# A helical minibinder against a DUF7666 protein

The starting design is a 63-residue minibinder that lays two helices and their connecting loop against a DUF7666 domain-containing protein from Eubacteriales. However plausible, all structures and binding effects here are computed, not measured.

Target, possibly a single domain: MLACKGFEPGLVATHGDGEYKYHPGLNTTEKAFCAQTGFHCAENPLECFNWYPWDGKNEFWLVEPKGDIDDDGKKISCTEIFLVARLNEMRFLRFVQAYLLGHPECEESWTHKSSGPIHVYKGKNISAAGKLGDYILFINTFMKGMAASTIIHIDGKKYMPDTMYTIGRDGKVYEKE

Starting binder: MSEELKERLKMSIEILDDWLVIAKNAAKHPDVMKRLRKEIIKHLKKYLKKIVEILEEDEKESQ

On the binder's first helix, E7 forms a salt bridge with target K158, while E14, D17 and D18 pair with the target's helical R91 and R94. Binder W19 packs against target L2 and F95. Binder I22, N25, the loop and the second helix mainly cover the target's strands.

Each variant is built on the running best, initially this design, and replaces it only by outperforming it. Mutations always refer to the binder.

## 1. N25T and L36I

True or false: relative to the running best, N25T with L36I would favor binding.

Prediction: False; binding weakens. First-helix N25 hydrogen-bonds to the target's V84 backbone, and second-helix L36 rests on target L2 and E64. The variant has no reliable placement. Both replacements branch near the backbone and may fit poorly, but their effects are inseparable.

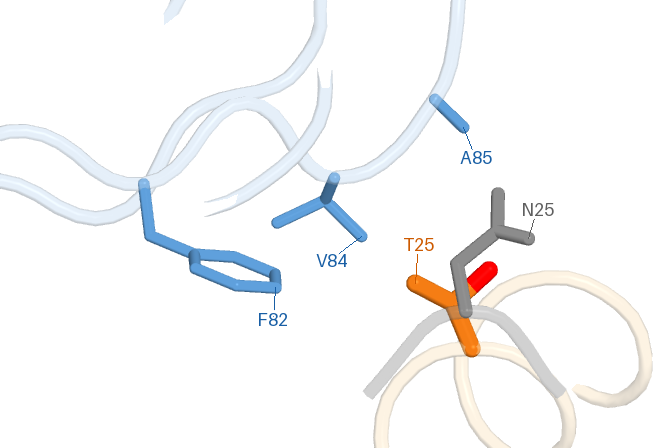
N25T near target F82, V84 and A85, with the old side chain gray, the new orange and target residues blue. These views use one predicted model apiece and draw its polar contacts as dashes; some don't hold up in repeat predictions, and the text doesn't count them.

## 2. E14W and R35Q

Could you tell me whether E14W with R35Q improves affinity?

Prediction: No, affinity drops. Binder E14 pairs with target R94, and R35 with target E64, though close to positive K66. Neutral replacements cannot form these salt bridges, and the binding arrangement becomes uncertain.

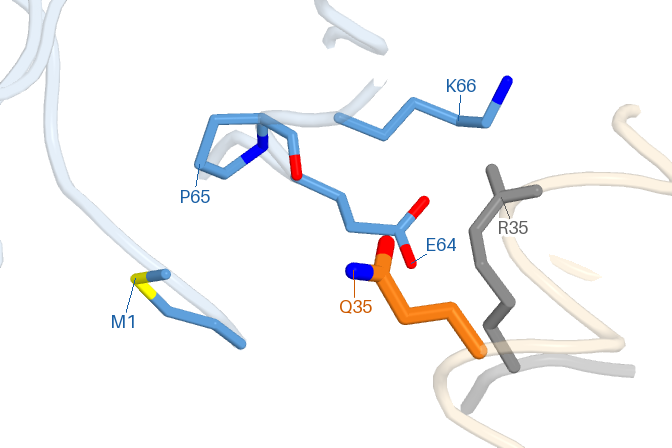
R35Q overlaid on the earlier pose, near target E64 and K66.

## 3. I22V

What would you expect from I22V?

Prediction: Expect weaker binding, likely. Binder I22 nestles against the target's strand residues L62 and V84. With valine, no convincing complex emerges, suggesting that this hydrophobic patch needs isoleucine's extra carbon.

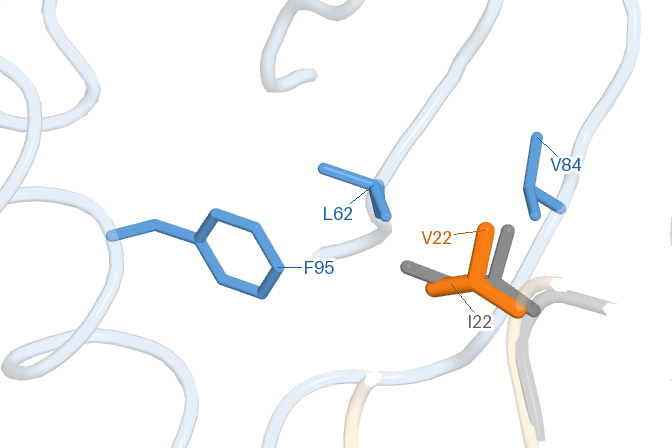
I22V near target L62, V84 and F95.

## 4. D18Q

True or false: D18Q would favor binding.

Prediction: False; it disfavors binding. Binder D18 bridges target R91 and R94. Glutamine is longer and neutral, and leaves the pose unresolved. The arginines probably favor a compact, negatively charged partner.

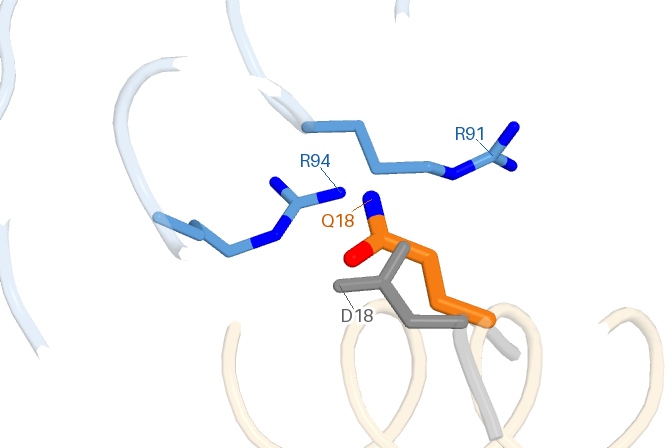
D18Q overlaid on the earlier pose, near target R91 and R94.

## 5. D18Y and L36T

Does D18Y with L36T improve affinity?

Prediction: No, affinity falls. Tyrosine removes the charge facing target R91 and R94, while threonine offers target L2 less hydrophobic surface. Either could explain why the binder finds no dependable position.

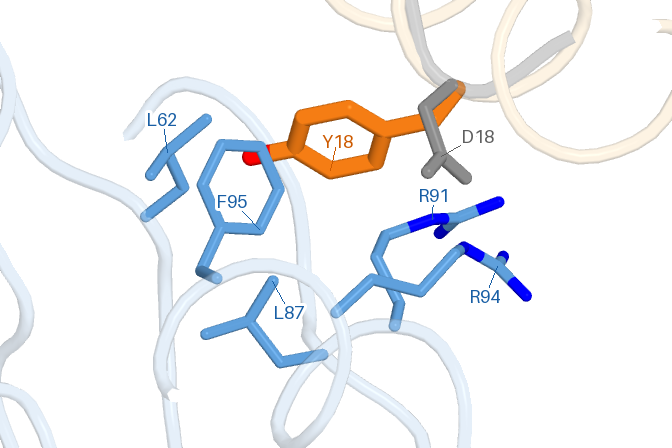
D18Y overlaid on the earlier pose, near target R91, R94 and F95.

## 6. L36F

What would you expect if L36F were applied alone?

Prediction: Probably weaker binding. Phenylalanine remains hydrophobic, yet the complex cannot be modelled with confidence. The space beside target L2 and E64 may suit leucine's shape better than a rigid ring.

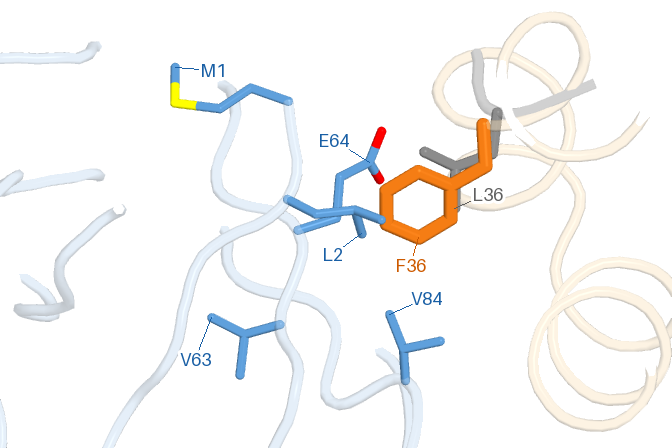
L36F overlaid on the earlier pose, near target L2 and E64.

## 7. H29L

True or false: H29L would favor binding.

Prediction: False; binding weakens. H29, in the binder's loop, touches target L26 and F82. Leucine looks compatible with these hydrophobic neighbors, but the docking becomes uncertain. Perhaps the loop prefers a polar residue.

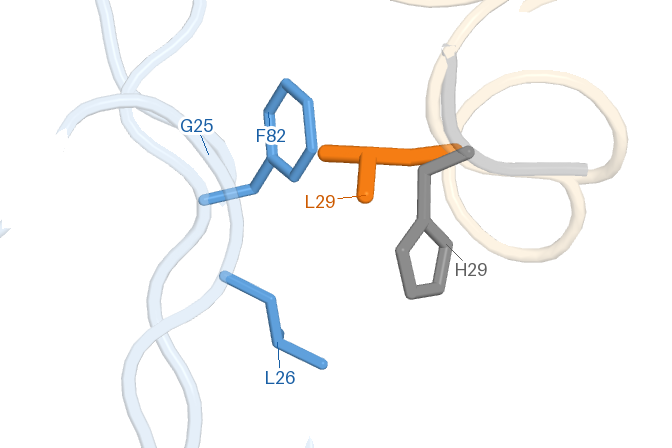
H29L overlaid on the earlier pose, near target L26 and F82.

## 8. E4W

Could you tell me whether E4W improves affinity?

Prediction: Yes, greatly. E4, early in the first helix, has no lasting target contact. Tryptophan reaches target G171 and K172, and binder D18 also gains contact with target F95. The broad ring plausibly anchors this end by covering glycine's exposed backbone and lysine's hydrocarbon stem. This variant becomes the running best.

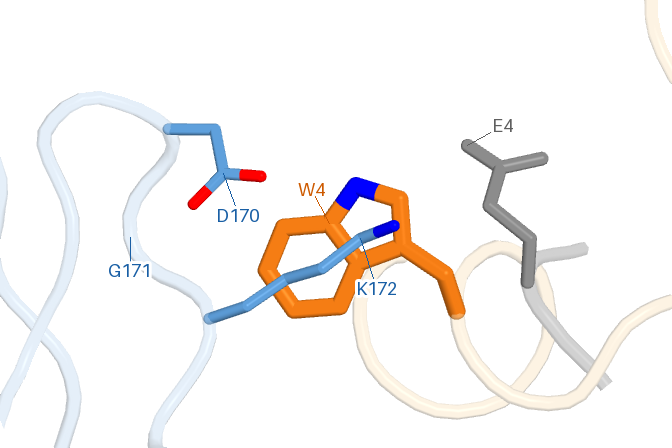
E4W near target D170, G171 and K172.

## 9. E14W

What would you expect from E14W on its own?

Prediction: Expect much weaker binding. Binder E14 both lies against target R94 and pairs with its charge. Tryptophan yields no trustworthy pose, possibly because its bulky double ring is hard to accommodate here.

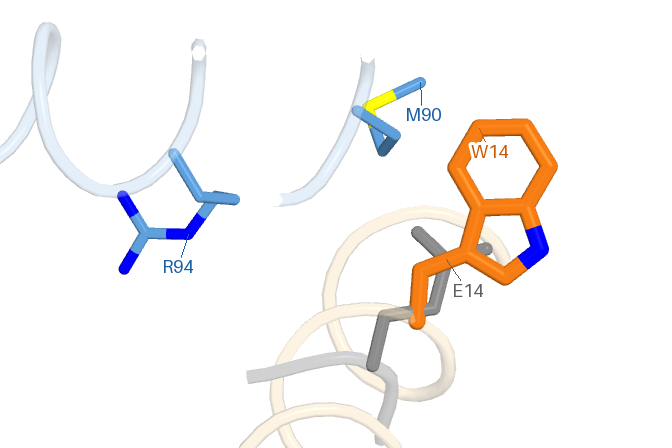
E14W near target M90 and R94.

## 10. W4K and R35V

True or false: W4K with R35V would favor binding.

Prediction: False; it strongly disfavors binding. Lysine loses tryptophan's hold on target G171 and K172. The binder adopts a different pose, with V35 touching target G102 in place of arginine's contacts with E64 and K66. Losing both footholds may permit the shift.

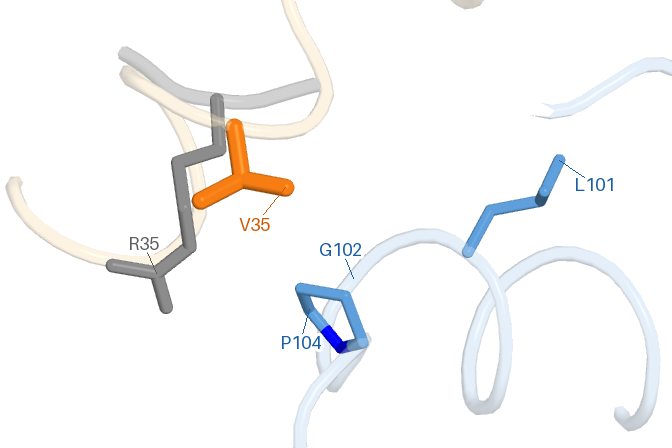
R35V near target L101, G102 and P104, with the old binder overlaid on the new pose.

## 11. W4Y and D18F

Does W4Y with D18F improve affinity?

Prediction: No, affinity drops sharply. Tyrosine offers target G171 and K172 a smaller ring, and phenylalanine cannot form salt bridges with R91 and R94. With both changed and no clear pose, whether tyrosine could serve at position 4 remains open.

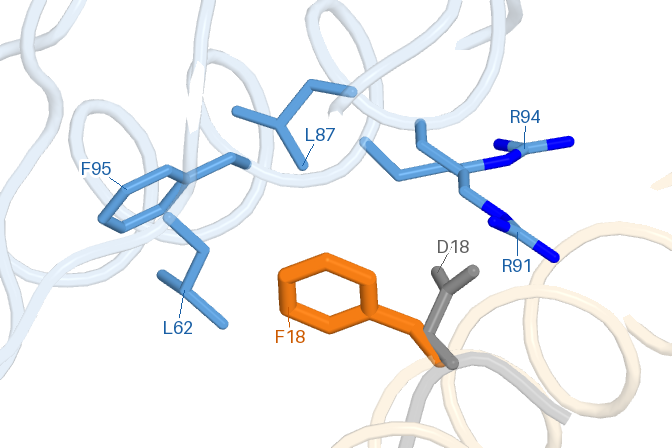
D18F near target R91, R94 and F95.

## 12. W4E and M33F

What would you expect from W4E with M33F?

Prediction: Likely much weaker binding. Glutamate gives up target G171 and K172, while second-helix position 33 makes no persistent contact before or after. Binder W19 gains target F95, but D18 loses it and N25 stops packing against V84. Removing tryptophan is the likelier cause, given its earlier benefit.

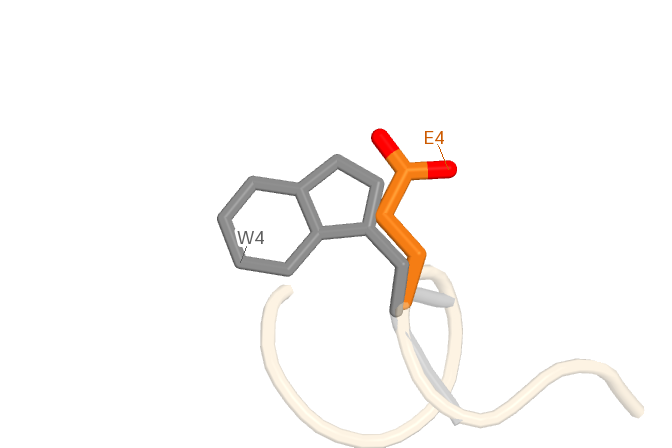
W4E with the old binder overlaid on the new pose and no target residue close enough to draw.

## 13. E14Q and D18E

True or false: E14Q with D18E would favor binding.

Prediction: False; binding weakens greatly. Glutamine removes a charge facing target R94, and glutamate lengthens the acid that bridges R91 and R94. No reliable arrangement results. Reach may matter alongside charge at position 18, though this pair cannot establish that.

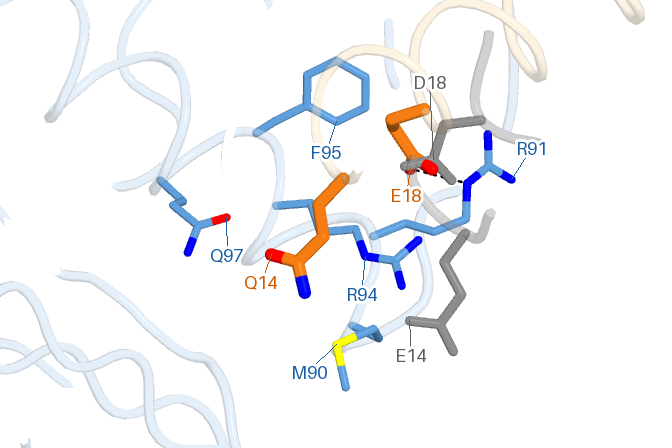
D18E and E14Q near target R91, R94 and F95.

## 14. E14Y

Could you tell me whether E14Y improves affinity?

Prediction: No, affinity is about steady. Tyrosine loses the salt bridge but still lies against target R94, where ring contact may compensate. Charge therefore seems dispensable here, pointing to size or shape as tryptophan's problem. The running best keeps E14.

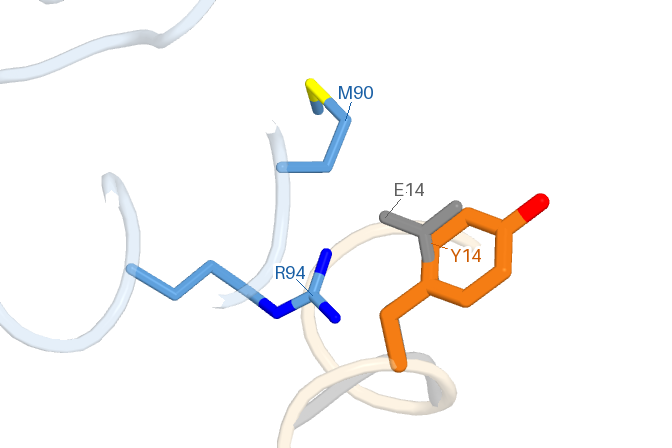
E14Y near target M90 and R94.

## 15. E14R and L36K

What would you expect from E14R with L36K?

Prediction: Expect far weaker binding. Arginine puts a like charge opposite target R94, and lysine brings a charge to leucine's place beside target L2 and E64. Either could underlie the lack of a settled pose.

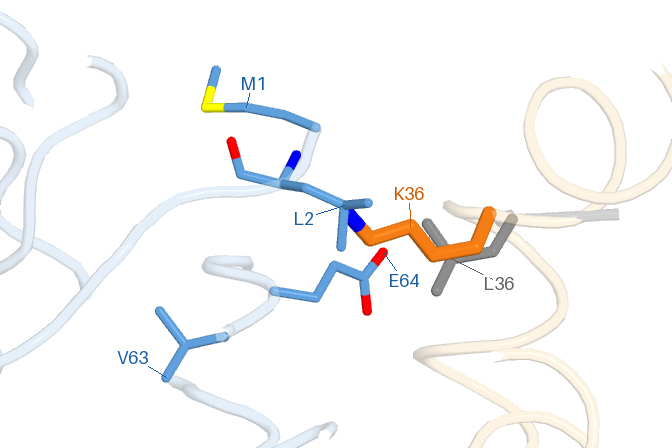
L36K overlaid on the earlier pose, near target L2 and E64.

## 16. V32A and E39D

True or false: V32A with E39D would favor binding.

Prediction: False; it strongly disfavors binding. On the second helix, alanine still touches target F82, while aspartate loses glutamate's faint contact with L2. Packing also lapses between binder D18 and target F95, and between binder N25 and target V84. The shorter side chains may seat the binder less snugly.

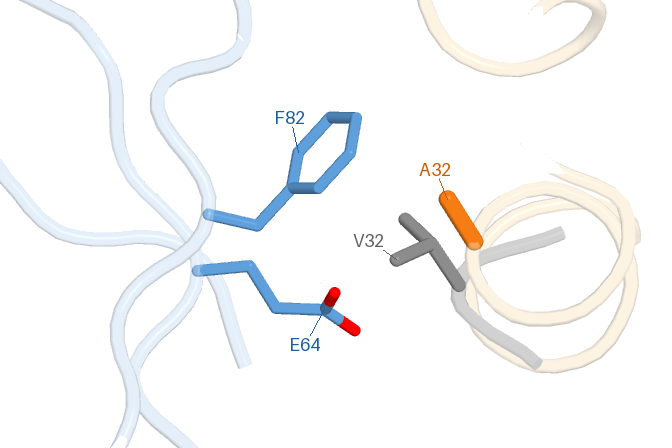
V32A near target E64 and F82.

## 17. I15A and K49N

Does I15A with K49N improve affinity?

Prediction: Yes, affinity improves. Position 15 only grazes target R94 before and after, and second-helix position 49 has no stable contact either way. Target F95 now meets binder W19 instead of D18. These contacts do not readily explain the gain. Both mutations enter the running best.

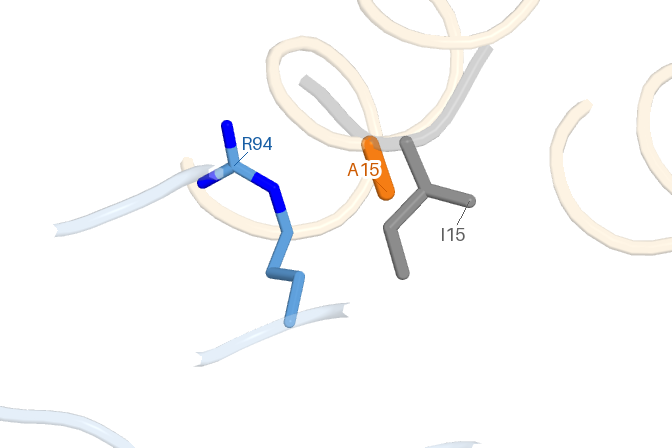
I15A near target R94.

## 18. A15Q and H29N

What would you expect from A15Q with H29N?

Prediction: Expect stronger binding, probably. Glutamine brushes target Q97 as well as R94, and asparagine keeps the loop polar while preserving histidine's contact with F82. Binder D18 and I22 both gain contact with target F95. Closer seating may help, though neither mutation can be credited alone. Both are carried forward.

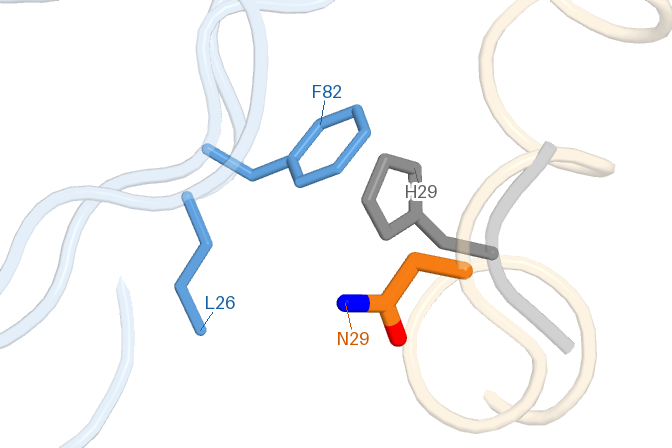
H29N near target L26 and F82.

## What the predictions favor

The best design overall carries E4W, I15Q, H29N and K49N. It has a confidently modelled interface and is predicted to bind far better than the start.

Final binder: MSEWLKERLKMSIEQLDDWLVIAKNAAKNPDVMKRLRKEIIKHLKKYLNKIVEILEEDEKESQ

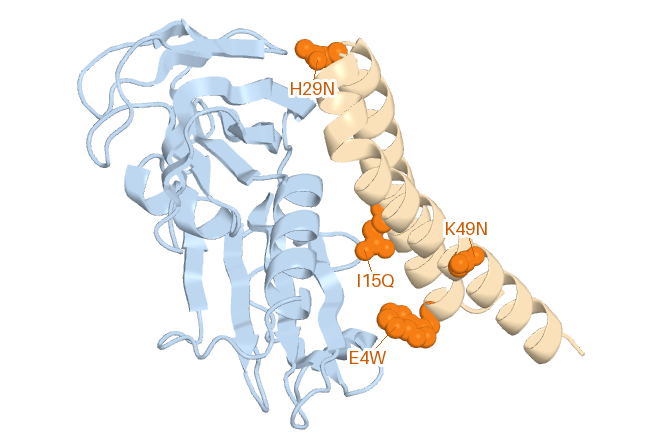
The final complex, with the target pale blue, the binder pale orange and side chains that differ from the start as orange spheres.

The predictions favor tryptophan at binder position 4, against target G171 and K172, the clearest single gain. They also favor a short acid at 18 between target R91 and R94. Binder E7, D17 and R35 supply further salt bridges, though none is tested alone. Position 14 accepts glutamate or tyrosine.

The hydrophobic center appears to need a close fit: binder I22 against target L62, V84 and F95, and L36 against L2, with W19 and V32 alongside. Binder N25 supplies a hydrogen bond to the target's backbone, and polar histidine or asparagine suits position 29 beside target F82.

The predictions argue against tryptophan at 14, glutamine at 18, valine at 22, leucine at 29 and phenylalanine at 36. Every variant that gives up W4 also fares much worse, although each carries a second mutation.